Biochemist: How does a small helical binder grip a surface where exposed aliphatic and aromatic side chains lie among charged ones? That is the problem posed by this site on a DUF3782 domain-containing protein from Thermoprotei.

The target sequence: MTTSLTREEKEKFIRALEEDREFRYMLMGLLGYREILDRIIKLEERFVKLEERQQKLEERQQKLEERFAELEERFAKLEERQQRLEEELVRVRRLAELNRRDIGAITESLYSRWVWEDLREEFKSRGVVVVRRIRNYVVNGEEVDLLIETEDKIYVVEVKIQPNHHDIDDLLRKASIIKERLGKEAIPILAGVWIGDEVLEYARNKKVEVMIY

The starting 94-residue minibinder: SDDDDEEERRQQIAILLNILKNLVKGFEKGIVDNDELRRDGAILGRNLAALYAGTATGEFAQALEQQAAAASDDEIEPIRRQLRELIEALRRAL

Structural biologist: It has to cover the greasy parts without stranding the charges. All the structures and outcomes here are computed predictions, untested by experiment. Binder helix 1 runs past the target's Trp194, Tyr111 and Trp114, a loop follows, and helix 2 lies against the target's Ile103 and Ile106.

Biochemist: What does Q11R/I19E/I31A do to the starting design?

Structural biologist: It ranks far worse, with no reliable placement on the target. Originally, binder Gln11 rests on Trp194 and Ile19 on Tyr111, both from helix 1, while loop residue Ile31 meets Trp114 and Glu117. A carboxylate in a hydrophobic spot is plausibly costly, but the substitutions cannot be separated.

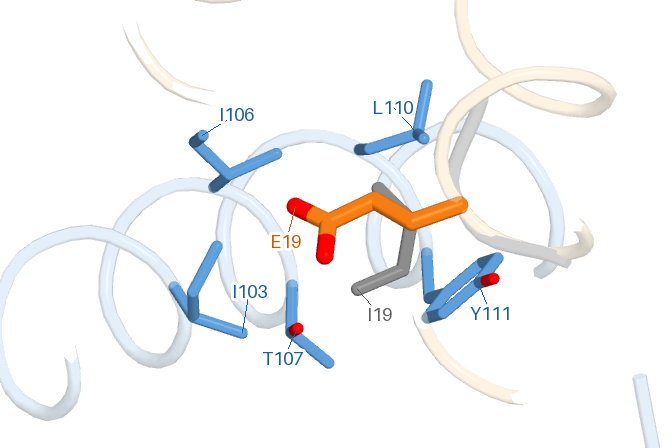
I19E, overlaid on the earlier pose, near target Ile103, Ile106, Thr107, Leu110 and Tyr111, with the old side chain gray, the new orange and the target blue. Each close-up shows one of several predicted models, with close polar atoms joined by dashes; the text goes by what most predictions agree on, which may be fewer bonds.

Biochemist: And L16Y/V32H/E36Y?

Structural biologist: The modelled interface deteriorates sharply, leaving the binder's position uncertain. Binder Leu16 in helix 1 normally touches Ile103, loop Val32 grazes Leu110 and Arg113, and Glu36 in helix 2 forms a salt bridge with Arg113. Crowding by the new rings or the lost charge could be responsible.

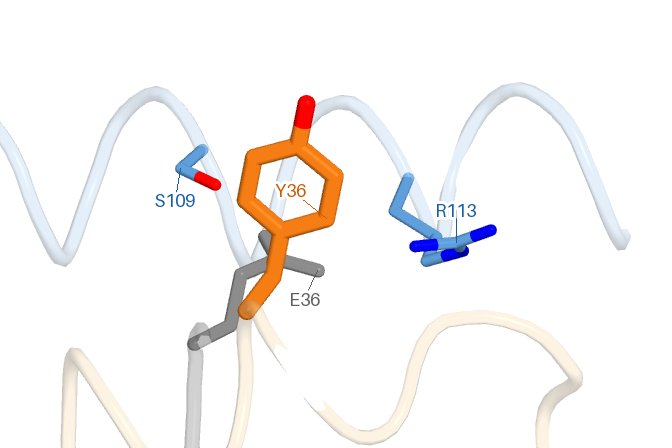
E36Y beside target Ser109 and Arg113.

Biochemist: What about L44K, in helix 2?

Structural biologist: It is predicted to diminish binding greatly, and no dependable complex emerges. Binder Leu44 only brushes target Ile103, so lost contact explains little. Lysine may bring charge into a nonpolar space or unsettle the binder's fold.

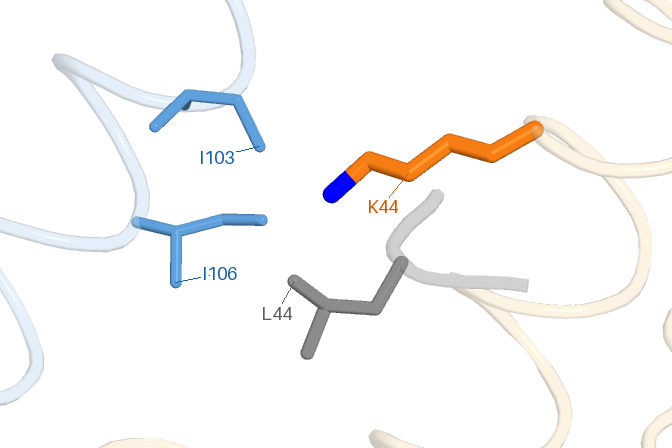
L44K, overlaid on the earlier pose, near target Ile103 and Ile106.

Biochemist: How does K29V/I31W/E36D fare?

Structural biologist: Computed binding goes down a long way. Binder Trp31 keeps isoleucine's contacts, including the backbone hydrogen bond to Arg113. But Val29, in helix 1, loses lysine's contact with Trp114, and Asp36 no longer pairs with Arg113. Both side chains may be too short, and gains elsewhere on helix 2 do not compensate.

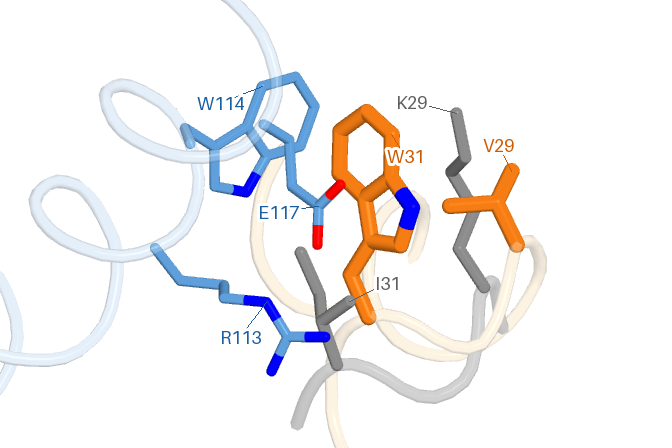
I31W and K29V with target Arg113, Trp114 and Glu117.

Biochemist: What happens with N22Y, in helix 1?

Structural biologist: The modelled interface improves, and this becomes the working design. Binder Asn22 touches and hydrogen-bonds to Tyr111. Tyrosine gives up that bond but nestles among the target's Leu110, Tyr111, Trp114 and Tyr213, retaining a backbone hydrogen bond with Trp114. A ring probably fills this aromatic hollow better than a small amide.

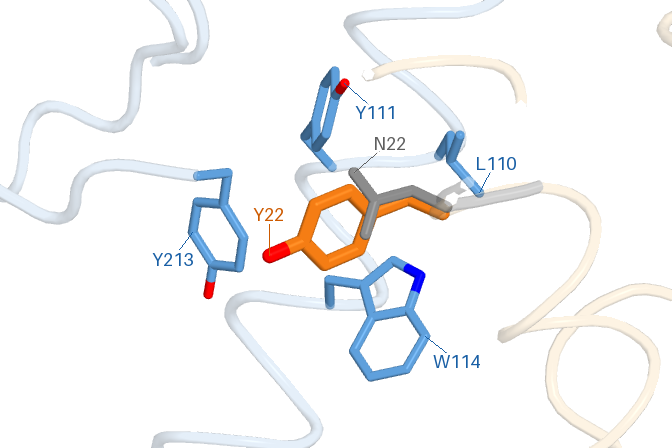
N22Y among target Leu110, Tyr111, Trp114 and Tyr213.

Biochemist: With Tyr22 in place, what does I15V/L23V/I43S do?

Structural biologist: It ranks worse. In helix 1, binder Val15 still meets Ile161 and also touches Trp194, while Val23 sits closer against Leu110 than leucine does. In helix 2, Ser43 all but loses isoleucine's hold on Asp102 and Ile106. That is the likeliest cost, though it is not isolated.

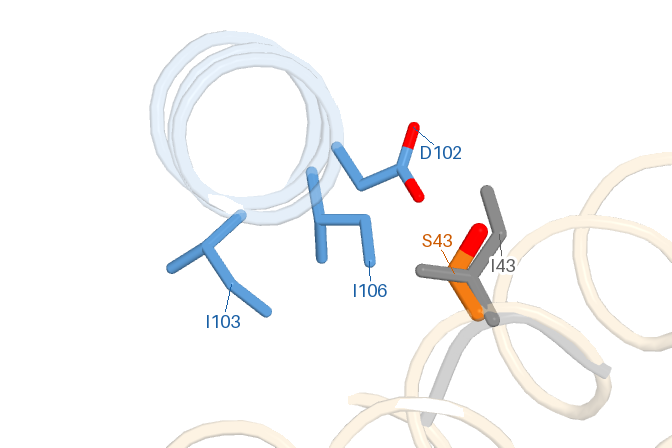
I43S near target Asp102, Ile103 and Ile106.

Biochemist: And L16M/G45L/E65A?

Structural biologist: This is predicted to boost binding, so the working design takes all three. Binder Met16 touches Ile103 as leucine does, and neither position 45 in helix 2 nor 65 in helix 3 engages the target. Binder Ile15 picks up Gln162, while Ile43 and Arg46 let go of Asp102. The contacts hardly explain the gain; leucine and alanine might stabilize their helices.

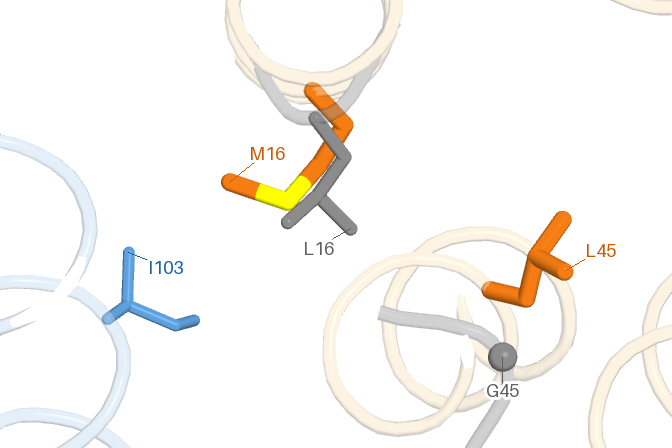
L16M and G45L, with target Ile103.

Biochemist: What comes of K25L, in helix 1?

Structural biologist: Computed binding holds about level, and lysine stays. Either binder residue lies against target Trp114, suggesting that the ring needs hydrocarbon here more than charge.

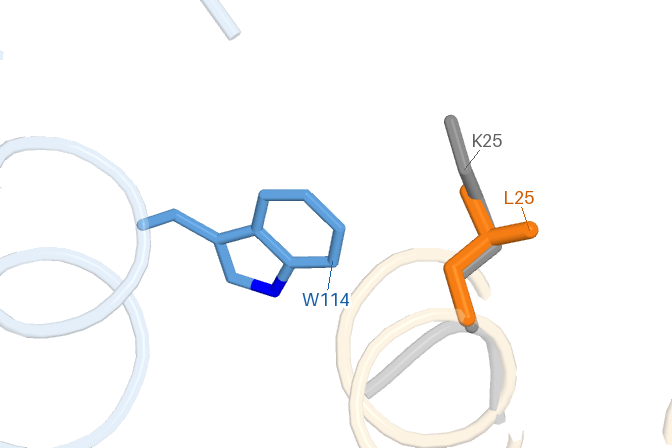
K25L against target Trp114.

Biochemist: What about E36Y alone?

Structural biologist: The variant ranks far worse. Binder Tyr36 contacts Leu110 and Arg113 and hydrogen-bonds to the backbone of Ile106, but the Arg113 salt bridge disappears, as does binder Asn47's bond to Asn99. The charge pair seems worth more than the added packing, consistent with the earlier variants at this position.

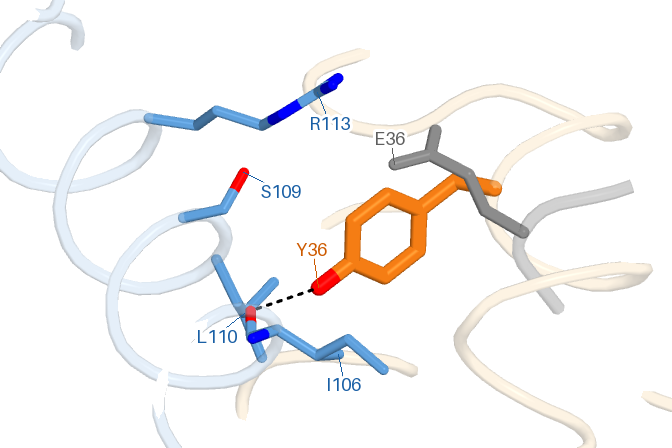
E36Y with target Ile106, Ser109, Leu110 and Arg113.

Biochemist: How does N18V, in helix 1, turn out?

Structural biologist: The modelled interface deteriorates. Binder Asn18 hydrogen-bonds to Tyr111 and the backbone of Tyr213, whereas valine keeps only the contact with Val193. Neighboring Ile19 also trades Thr107 and Tyr111 for Val193, so the amide probably helps align the helix.

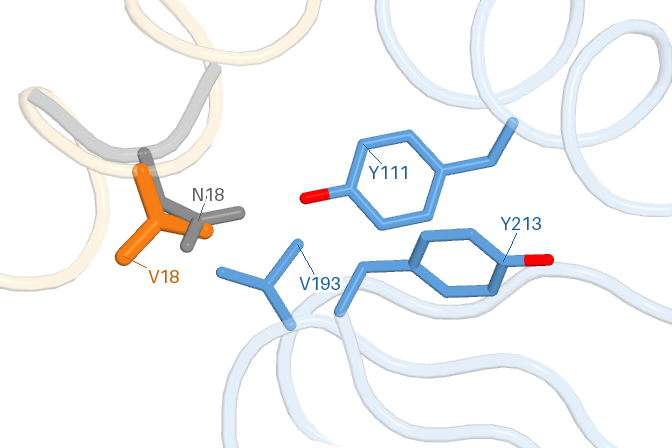
N18V near target Tyr111, Val193 and Tyr213.

Biochemist: And D40F, in helix 2?

Structural biologist: It ranks about the same and is not kept. Binder aspartate and phenylalanine both lean on target Ile106, and the ring finds no new partner.

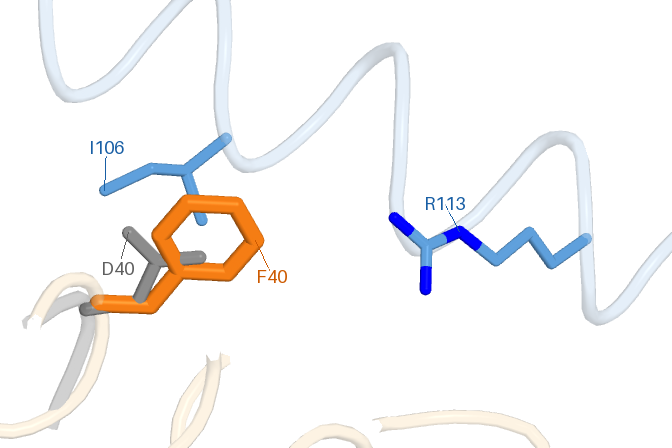
D40F near target Ile106 and Arg113.

Biochemist: What does Y22F/I31L/L44F give?

Structural biologist: Computed binding goes down steeply, and the binder cannot be placed with confidence. Conservative as they look, these substitutions alter binder Tyr22 in the aromatic hollow, Ile31 against Trp114, and Leu44 at the fringe of Ile106. Shape may matter, but we cannot single out the missing hydroxyl or either other change.

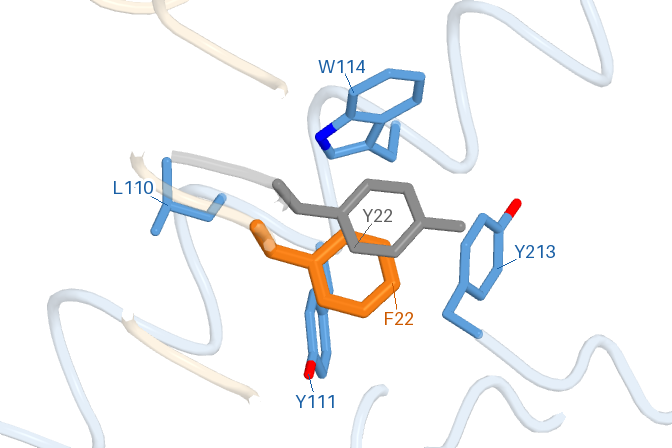
Y22F with target Leu110, Tyr111, Trp114 and Tyr213.

Biochemist: How about I15A/I19L/D40E?

Structural biologist: It is predicted to diminish binding. Binder Ala15 keeps Trp194 but loses Ile161 and Gln162. Leu19 still touches Thr107 and Tyr111, without the backbone hydrogen bond to Tyr111, and Asn18 leaves Val193. Glu40 gains a salt bridge with Arg113, apparently too little to offset the looser helix 1.

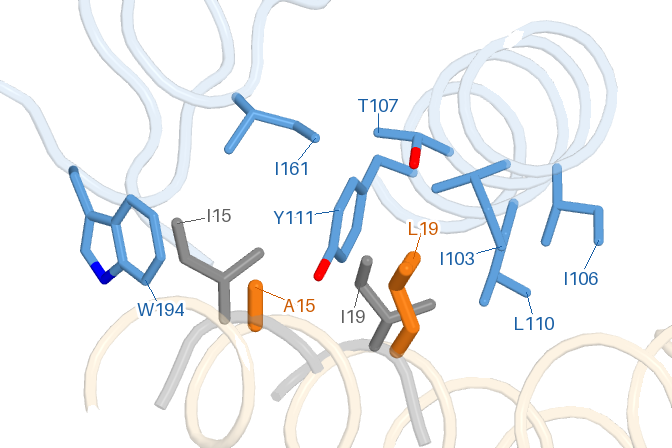
I19L and I15A with target Ile103, Ile106, Thr107, Leu110, Tyr111, Ile161 and Trp194.

Biochemist: And Y22E/I31H/D40E?

Structural biologist: That ranks far worse, with no trustworthy bound arrangement. The binder swaps its ring in the aromatic hollow for a charge, puts a polar ring where Ile31 meets Trp114, and lengthens the acid beside Ile106. The first two look chemically unfavorable, though neither is tested alone.

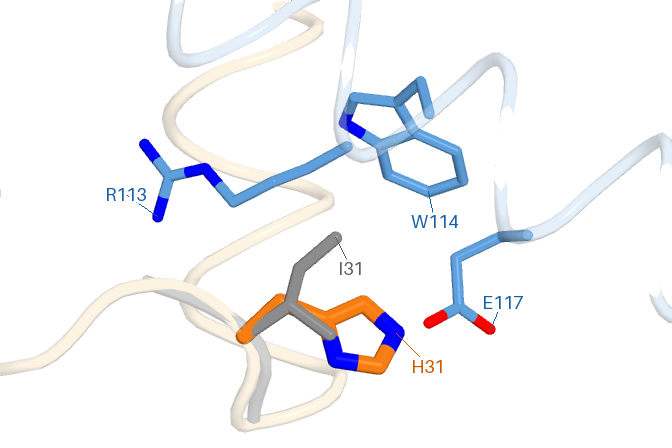
I31H, overlaid on the earlier pose, near target Arg113, Trp114 and Glu117.

Biochemist: What does I43F do?

Structural biologist: The modelled interface is about as good as before, so isoleucine remains. Binder Phe43 reaches beyond Ile106 to Asn99, Asp102 and Ile103, but Ile19 loses Thr107 and Asn47 loses Ile103. The gains and losses may cancel.

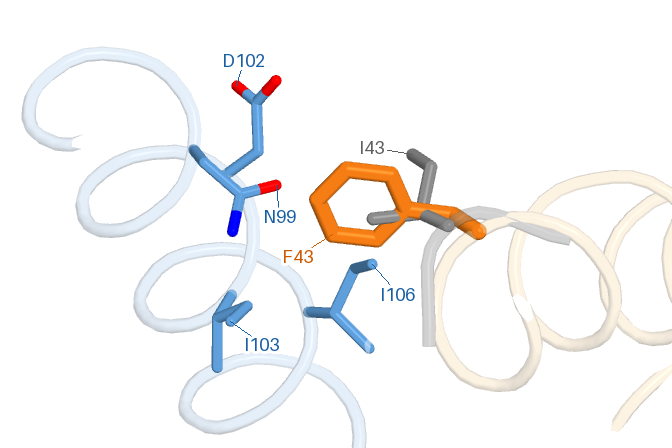
I43F with target Asn99, Asp102, Ile103 and Ile106.

Biochemist: What about M16L/Y22H/D40N?

Structural biologist: Computed binding is essentially unchanged, and the working design stands. Binder His22 keeps tyrosine's partners, Asn40 still meets Ile106, and Leu16 only skims Ile103, while Ile19 loses Thr107. Methionine therefore looks dispensable, at least in this combination.

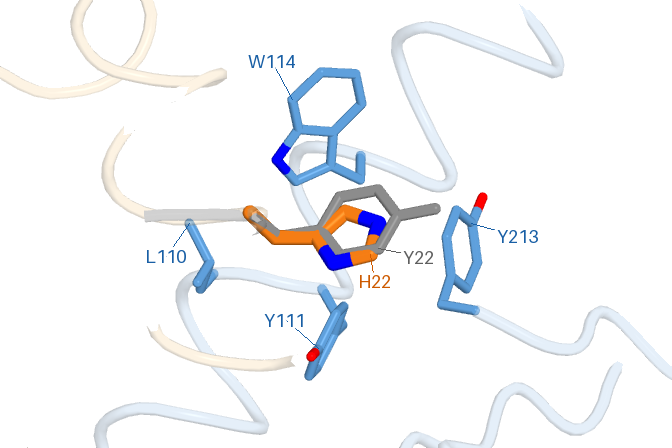
Y22H from the combined variant, with target Leu110, Tyr111, Trp114 and Tyr213.

Biochemist: And Y22H by itself?

Structural biologist: It ranks level with the working design, which keeps tyrosine. Binder His22 loses Leu110 but retains Tyr111, Trp114, Tyr213 and the backbone hydrogen bond. A smaller polar ring appears sufficient.

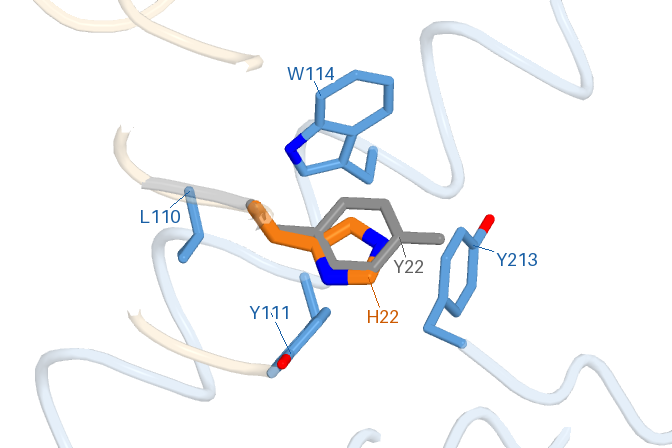
Y22H alone, with target Leu110, Tyr111, Trp114 and Tyr213.

Biochemist: Which design comes out best overall?

Structural biologist: The one carrying L16M/N22Y/G45L/E65A. It ranks far better than the start, with a confidently predicted interface.

Its sequence: SDDDDEEERRQQIAIMLNILKYLVKGFEKGIVDNDELRRDGAILLRNLAALYAGTATGEFAQALAQQAAAASDDEIEPIRRQLRELIEALRRAL

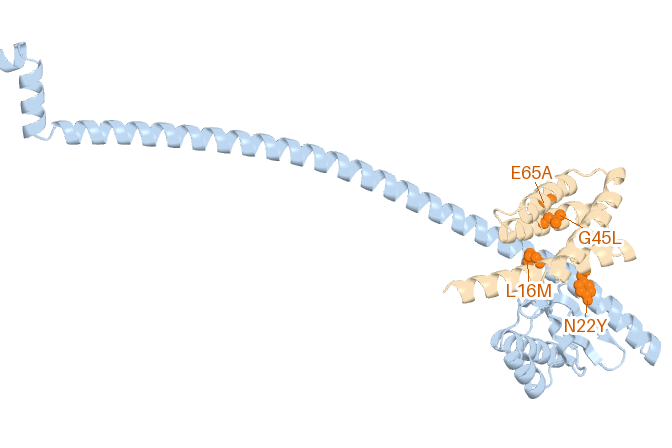
The final complex, target pale blue and binder pale orange, with side chains that differ from the start as orange spheres.

Biochemist: So what does this target want from a binder?

Structural biologist: The predictions favor tyrosine or histidine at binder position 22, among the target's aromatic rings, a hydrogen-bonding asparagine at 18, and glutamate at 36 to pair with Arg113. They also support keeping isoleucines at 15, 19 and 31 against the target's Ile161, Tyr111 and Trp114 respectively, although that evidence comes from combined substitutions.

Binder position 25 accepts leucine, and 40 and 43 accept phenylalanine, without predicted gain. Avoid lysine at 44, and be wary of acids at 19 or 22 and of shrinking 15 or 43. Above all, the predictions discourage trading the polar partnerships at 18 and 36 for hydrophobic contact.